A minibinder against dicarbonyl L-xylulose reductase

The surface that this 70-residue binder covered on eumetazoan dicarbonyl L-xylulose reductase was mostly helical, with aromatic and aliphatic side chains, several polar and basic groups, and an adjoining loop. All structures and binding effects described here were computed, not measured.

Target sequence: MDLGLAGRRALVTGAGKGIGRSTVQALQAAGASVVAVSRTRTDLDSLVRECPGVEPVCVDLGDWEATEKALGNVGPVDLLVNNAAVALLQPFLEVTKEACDTSFQVNFRAVIQVSQIVAKSMIARGVPGAIVNVSSQASQRALTNHSVYWQAPFLFTLLVPVQIRVNAVNPTVVMTPMGRTNWSDPHKAKVMLDRIPLGKFAEVENVVDTILFLLSDRSGMTTGSTVPVDGGFLAT

Starting binder sequence: SKEEERNRLVKELREVIDAVGSDVGELIIDLIEFVVAYAKFTDKQLDIMIKLLNEMIAYIREELAAKRRS

Co-folded model of the target and the binder:
């Protein structure tokens, strides 16, 4: 199925690794131009070597002014993937204020800021657009006191009159390199796999294919949705 | 009119956000004001927007009241 992404221009955050990196590669393979945003220069350098023509932007999305400056000049973008996230890695009783503030700034505030920058350009040019938010358990924990609800229903509601679709992808366990390491213990894996009706963890390609579909006009009647990519886990 | 009610609520939301001093709130109200300036809303879209604006205003007012109590 041709998704009609050739000639479109996309911006992907969290593009250095995992789902975000694979999304950049898949978009370029589909003929799109891609702006790849990551805080990690070496990840971007390797991505550009693999995918010549990808436009790297190295910025920490937790830094408001740096984000405004870096993304204000990237030119028109029609497709946005918000994938950047910072996990809260500290044990619950040892979590610092700084770690919590950073998680909020990247996982919530930056999603709004990047979406605003991109949406304003789409609106001013009078063109339709699409936004896909990649949800994660780590980003949702940082937002429990401030309502994750504001991301999806706010942007969806606000942007419908200007023809911008907003959807989310909600994966559970995904076999990125980190996922393969974290779930390599067969006993740990079995506990989770027994709760997944399809009996297997998602591959990166499963999530990326859903992201590309939701960015494309083939999903032109899909907006305001959260699409699980979880083998049926949430249905049980 | 529903447009007049929406415009009043947008102004009220700006005022409450300014009083709290929220960075995220500033982003939200800036985008709302931008969309309102560029788009025509259907009656159904206005109903939904009015409901959303009221929920946001109530949420932020409770946040402000909680800060003043502490």
């Amino acid at each position: 199925m041709d998704l009609g992404l050739a000639g479109r221009r996309a911006l992907v955050t969290g593009a250095g690794k995992g789902i975000g990196r694979s999304t950049v590669q898949a978009l370029q393979a589909a003929g799109a131009s891609v702006v790849a945003v990551s805080r990690t220069r070496t990840d971007l350098d390797s991505l550009v070597r693999e995918c010549p023509g990808v436009e790297p932007v190295c910025v920490d999305l937790g830094d408001w002014e740096a984000t405004e400056k870096a993304l204000g000049n990237v030119g028109p973008v029609d497709l946005l993937v918000n994938n950047a996230a910072v996990a809260l890695l500290q044990p619950f009783l040892e979590v610092t204020k700084e770690a919590c503030d950073t998680s909020f700034q990247v996982n919530f505030r930056a999603v709004i800021q990047v979406s605003q920058i991109v949406a304003k350009s789409m609106i001013a040019r009078g063109v339709p657009g699409a936004i896909v938010n990649v949800s994660s358990q780590a980003s949702q924990r940082a937002l429990t006191n401030h309502s994750v609800y504001w991301q999806a229903p706010f942007l969806f509601t606000l942007l419908v009159p200007v023809q911008i679709r907003v959807n989310a992808v909600n994966p559970t366990v995904v076999m990125t390199p980190m996922g393969r390491t974290n779930w390599s213990d067969p006993h740990k894996a079995k506990v989770m796999l027994d709760r997944i009706p399809l009996g297997k963890f998602a591959e990166v390609e499963n999530v990326v294919d859903t992201i590309l579909f939701l960015l494309s006009d083939r999903s032109g009647m899909t907006t305001g949705s959260t699409v699980p990519v979880d083998g049926g886990f949430l249905a049980t | 009119s529903k447009e007049e009610e929406r415009n009043r609520l947008v102004k009220e939301l700006r005022e409450v956000i300014d009083a709290v001093g929220s960075d995220v709130g500033e982003l939200i109200i800036d985008l709302i004001e931008f969309v309102v300036a560029y788009a025509k809303f259907t009656d159904k879209q206005l109903d939904i927007m009015i409901k959303l604006l009221n929920e946001m205003i109530a949420y932020i007012r409770e946040e402000l009241a909680a800060k003043r109590r502490s």

The binder's second helix lay against target residues including W64, R109, K120 and I123, its third helix against W150, F154 and T157, and the loop between them against P161. Each trial made swaps in the baseline, the best binder up to that point.

Trial 1 swapped V to W at position 35 in the second helix and F to V at position 41 in the loop. The old residues touched target L158 and P161, respectively. Modeling suggested that the binder lost much of its affinity. No reliable bound arrangement emerged, so contacts could not explain the loss.

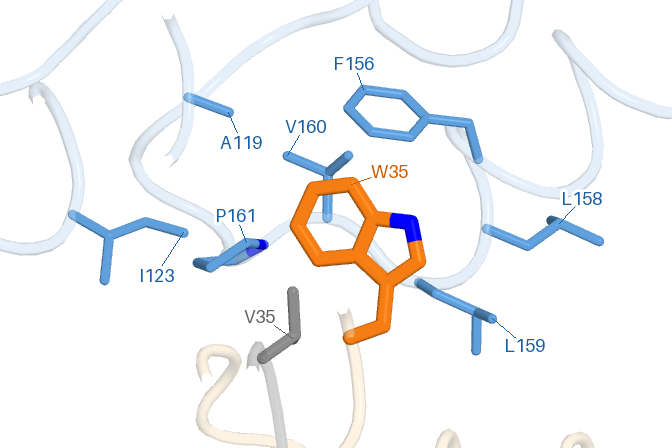
V to W at position 35 near target I123, L158 and P161, with the old side chain gray, the new one orange and target residues blue. In every panel, a dashed line is a polar contact in that particular model; the description keeps to bonds found in a majority of the models.

Trial 2 changed I to M at position 28 and Y to S at position 38, both in the second helix. I28 had rested on target W150 and F154, and Y38 on I123. Predicted binding surpassed that of the baseline, and both swaps were carried forward. M28 kept only F154, while S38 grazed I123. Flexible methionine may have fitted more comfortably, but the sparser contacts did not explain the gain.

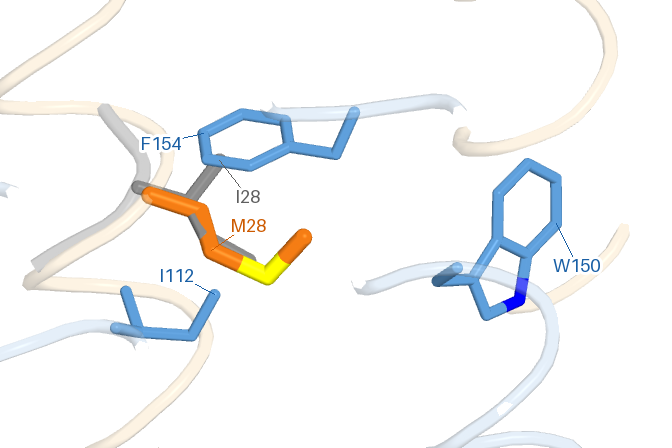
I to M at position 28, with target I112, W150 and F154.

Trial 3 swapped I to L at position 32 and F to W at position 34, second-helix sites that met target F154 and L158, and K120 and I123, respectively. The computed outcome was a large loss. The binder could not be placed with confidence; altered branching or a larger ring may have spoiled the fit.

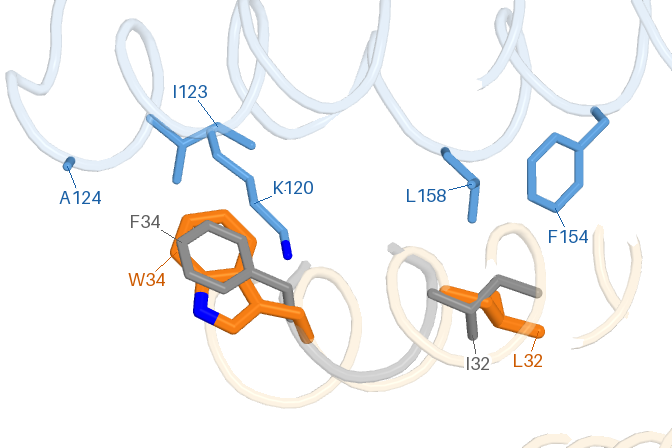
I to L at position 32 and F to W at position 34, with target K120, I123, F154 and L158.

Trial 4 combined F to E at position 34, against target K120 and I123, with M to I at position 56, where the third helix met W150 and F154. Modeling indicated a steep fall in affinity and gave no dependable complex. Either swap could have disturbed nonpolar packing.

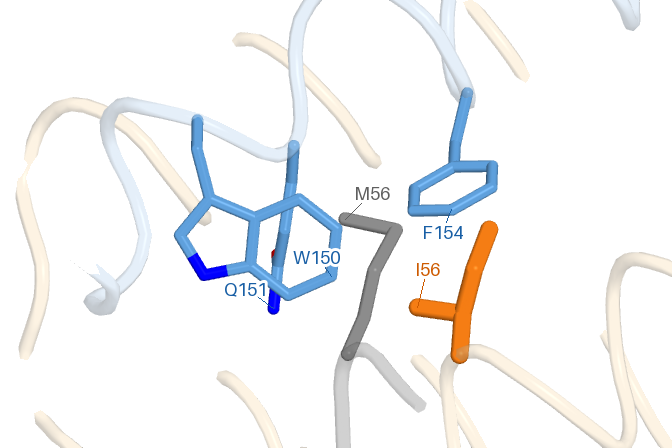
M to I at position 56, with target W150 and F154.

Trial 5 changed I to D at position 48 and I to F at position 60, both in the third helix. I48 had touched target F156 and T157, whereas I60 had no lasting target contact. Predicted binding exceeded the baseline's, and both swaps were kept. D48 only brushed T157, and F60 still lacked a steady partner. Elsewhere, binder D23 regained a salt bridge to target R109, and binder D30 formed a hydrogen bond to Q116 and a salt bridge to K120. A small shift in seating may have favored these polar pairings.

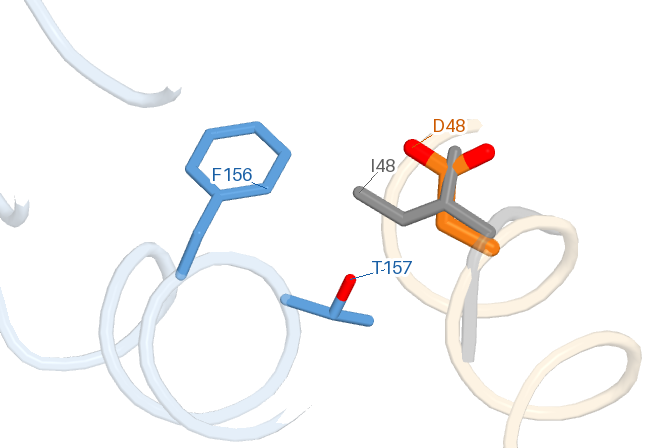
I to D at position 48, with target F156 and T157.

Trial 6 swapped V to E at position 24 and F to N at position 34. In the second helix, V24 had nestled against target F104, F108 and R109, and F34 against K120 and I123. The predicted result was a heavy loss. E24 retained only R109, N34 scarcely reached K120, and binder D23 left W64 and R109. The polar replacements probably covered these largely nonpolar patches poorly.

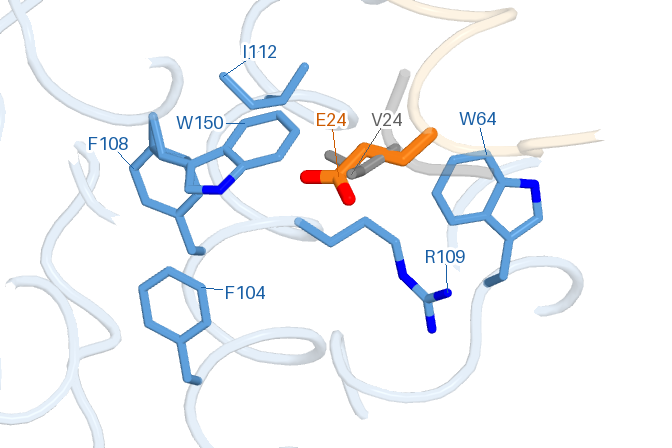
V to E at position 24, with target F104, F108 and R109.

Trial 7 paired M to K at position 28, on target F154, with Q to L at position 45, a third-helix site on V160 and P161. Modeling suggested that affinity dropped sharply. L45 kept the same partners, while K28 lay against I112 and F154, and binder D23, V24 and D30 lost contacts. Placing a charge among hydrophobic side chains was a likely cost.

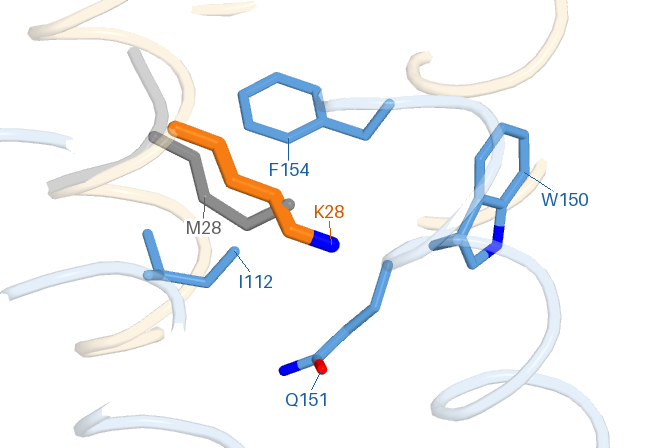
M to K at position 28, with target I112 and F154.

Trial 8 changed D to W at position 30 and M to T at position 49. D30 had linked the second helix to target Q116 and K120, and M49 the third to L158. Computed binding trailed that of the baseline. W30 leaned on the same residues without the polar bonds, and T49 left L158 and barely reached T157. Either sacrifice could have accounted for the decline.

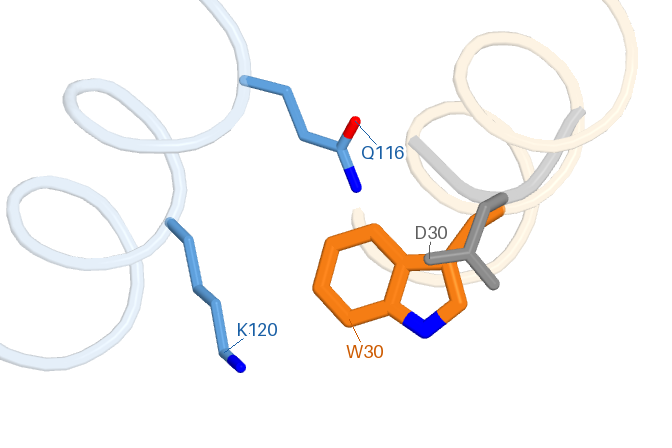
D to W at position 30, with target Q116 and K120.

Trial 9 swapped D to S at position 23 and F to Y at position 34. D23, in the second helix, had touched target W64 and paired with R109; F34 had covered K120 and I123. The predicted outcome was a wash, so the baseline stood. S23 kept W64 without the salt bridge, and Y34 preserved the ring's contacts. Binder D30 lost its polar bonds, while binder L27 reached R109. Those polar links were perhaps dispensable, or their loss was offset.

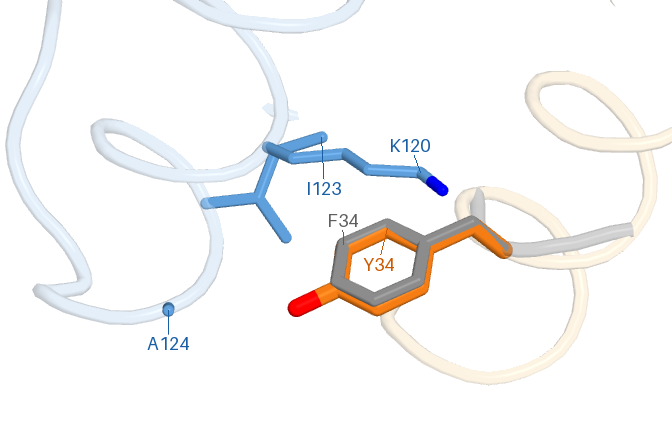
F to Y at position 34, with target K120 and I123.

Trial 10 combined D to Y at position 23, beside target W64 and R109, with F to W at position 41, on P161. In the model, the binder lost considerable affinity. Y23 hydrogen-bonded to W64 and W41 added L158, but the R109 salt bridge and binder D30's polar bonds disappeared. The larger rings may have unseated the second helix.

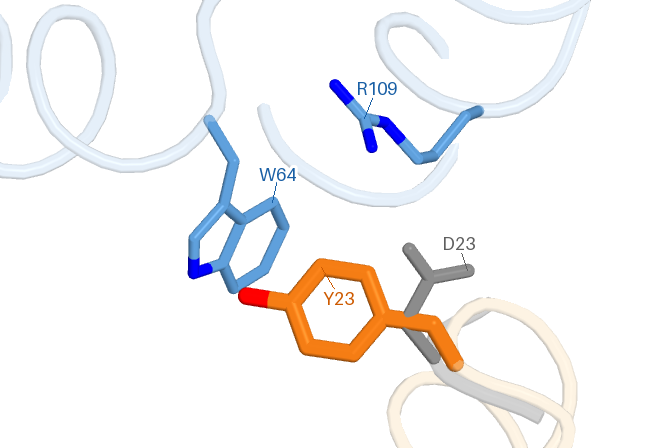
D to Y at position 23, with target W64 and R109.

Trial 11 changed L to E at position 27 and F to M at position 34. L27, in the second helix, had sat among target W64, I112 and Q113, and F34 on K120 and I123. Predicted binding fell short of the baseline's. M34 added A124, and E27 hydrogen-bonded to Q116 but left I112 and came close to target E68. Repulsion between the acids and lost packing plausibly outweighed the additions.

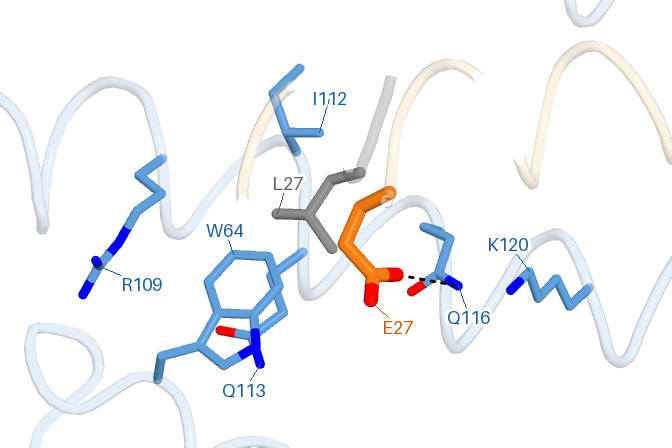
L to E at position 27, with target W64, I112 and Q116.

Trial 12 swapped F to W at position 34, on target K120 and I123, and A to M at position 39, a loop site on P161. The computed outcome was a severe loss. No trustworthy placement was found, as in trial 3, casting suspicion on the shared tryptophan, although neither trial isolated it.

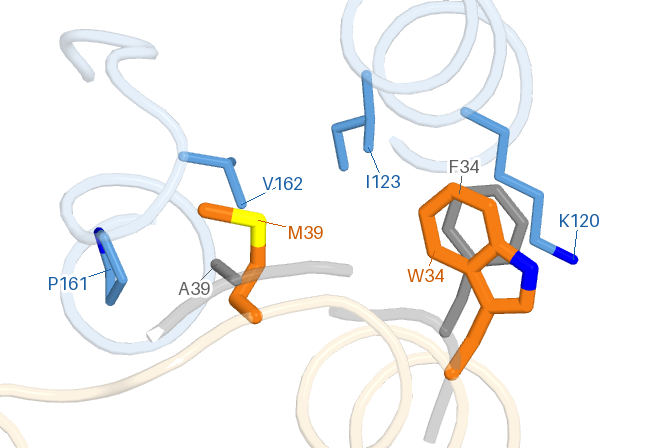
F to W at position 34 and A to M at position 39, with target K120, I123 and P161.

Trial 13 changed Q to A at position 45 and L to V at position 52 in the third helix. Q45 had touched target V160 and P161, and L52 had touched F154 and T157. Modeling pointed to much weaker affinity. A45 merely skimmed P161, V52 lost F154, and binder D30's polar bonds vanished. The shorter side chains apparently lacked the necessary reach.

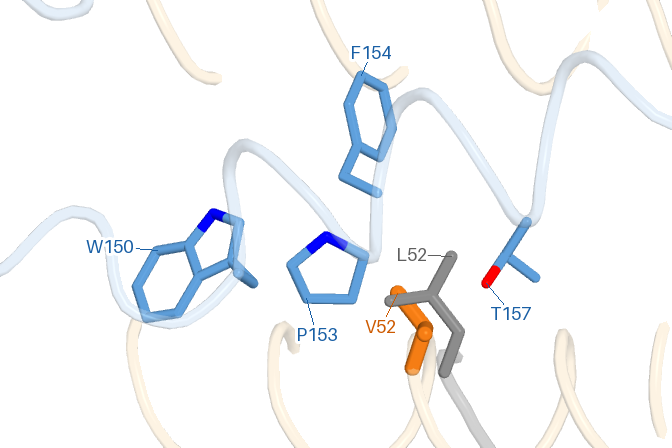
L to V at position 52, with target F154 and T157.

Trial 14 paired I to F at position 32, on target F154 and L158, with Y to N at position 59, where the third helix met W150. Predicted binding lagged behind the baseline's. F32 kept only L158, N59 still touched W150, and binder A39, Q45 and M49 lost contacts. The added ring may have disrupted nearby packing, or asparagine may have covered W150 less well.

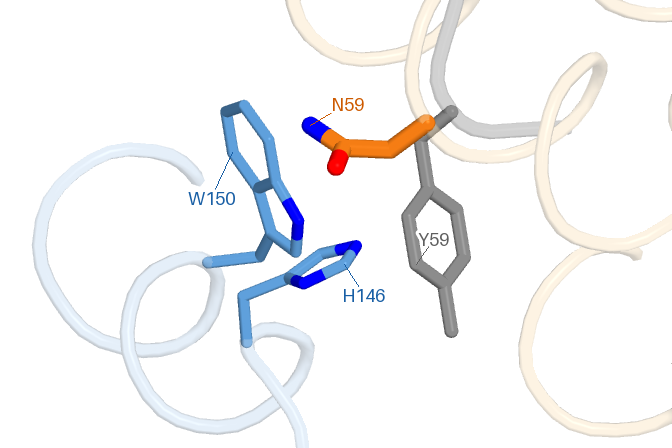
Y to N at position 59, with target H146 and W150.

Trial 15 swapped F to L at position 41 and Q to W at position 45. Both old residues had touched target P161, and Q45 also V160. The modeled result was a large loss. Both replacements retained P161, and W45 traded V160 for T157, hydrogen-bonding to its backbone. Binder D30 lost its polar bonds, suggesting that the disturbance spread along the interface.

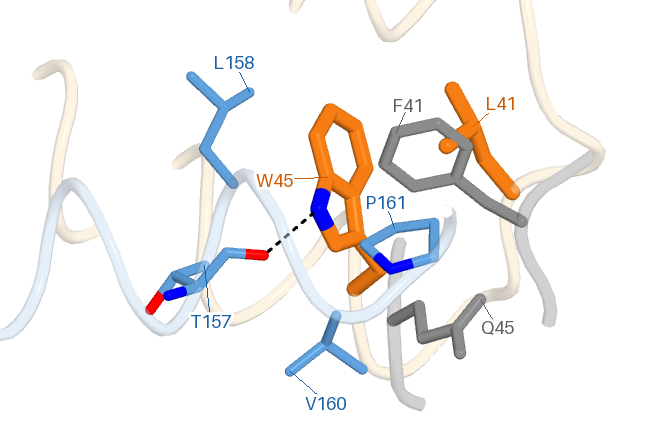
F to L at position 41 and Q to W at position 45, with target T157, V160 and P161.

Trial 16 changed F to Y at position 34, on target K120 and I123, and S to R at position 38, which had hardly reached I123. Modeling suggested that the binder gained affinity, and this variant became the baseline. Y34 kept both partners and R38 settled against I123, although binder D23 lost its salt bridge. Since Y34 had also appeared in the neutral trial 9, packing by arginine's long stem was a plausible contributor, but neither swap was tested alone.

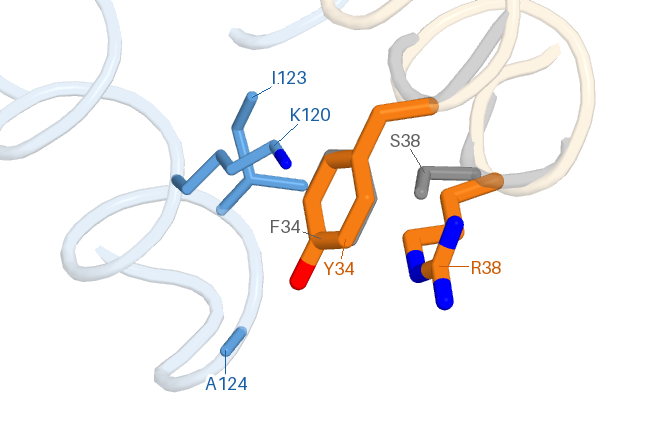
F to Y at position 34 and S to R at position 38, with target K120, I123 and A124.

Trial 17 combined M to F at position 28, on target F154, with D to A at position 48, at the fringe of T157. Predicted binding trailed the baseline's. F28 additionally reached F108 and I112, while A48 remained marginal. These contacts did not explain the loss.

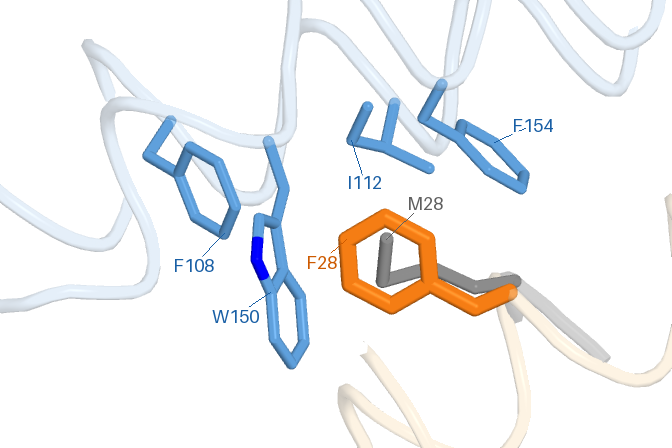
M to F at position 28, with target F108, I112 and F154.

The best design was that of trial 16, predicted to bind far better than the start. It carried M28, Y34, R38, D48 and F60.

Final binder sequence: SKEEERNRLVKELREVIDAVGSDVGELMIDLIEYVVARAKFTDKQLDDMIKLLNEMIAYFREELAAKRRS

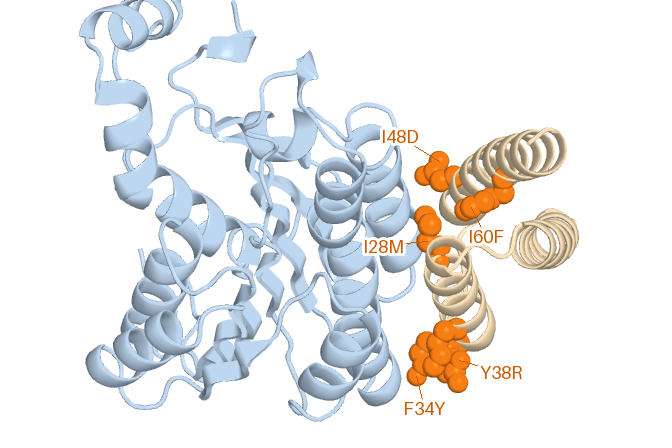
The final complex, with the target pale blue, the binder pale orange and side chains that differ from the start as orange spheres.

Overall, the predictions favored a hydrophobic binder face with polar edges, though paired swaps left individual preferences tentative. Binder V24 and L27 covered the target patch around W64, F108 and I112, while M28, L31, I32, V35, M49, L52 and M56 supplied medium-sized nonpolar side chains for target W150, F154 and L158. Binder Y59 added a ring at W150, and A39, F41 and Q45 fitted around target P161. Position 34 suited phenylalanine or tyrosine against target K120 and I123, with a long side chain such as arginine at 38 and aspartates at 30 and 48.

The predictions disfavored variants with charges at binder positions 24, 27 or 28, shortened side chains at 45, 49, 52 or 59, or tryptophan at 30, 34, 35, 41 or 45. Matching the size and polarity of each target patch appeared to matter more than adding contacts.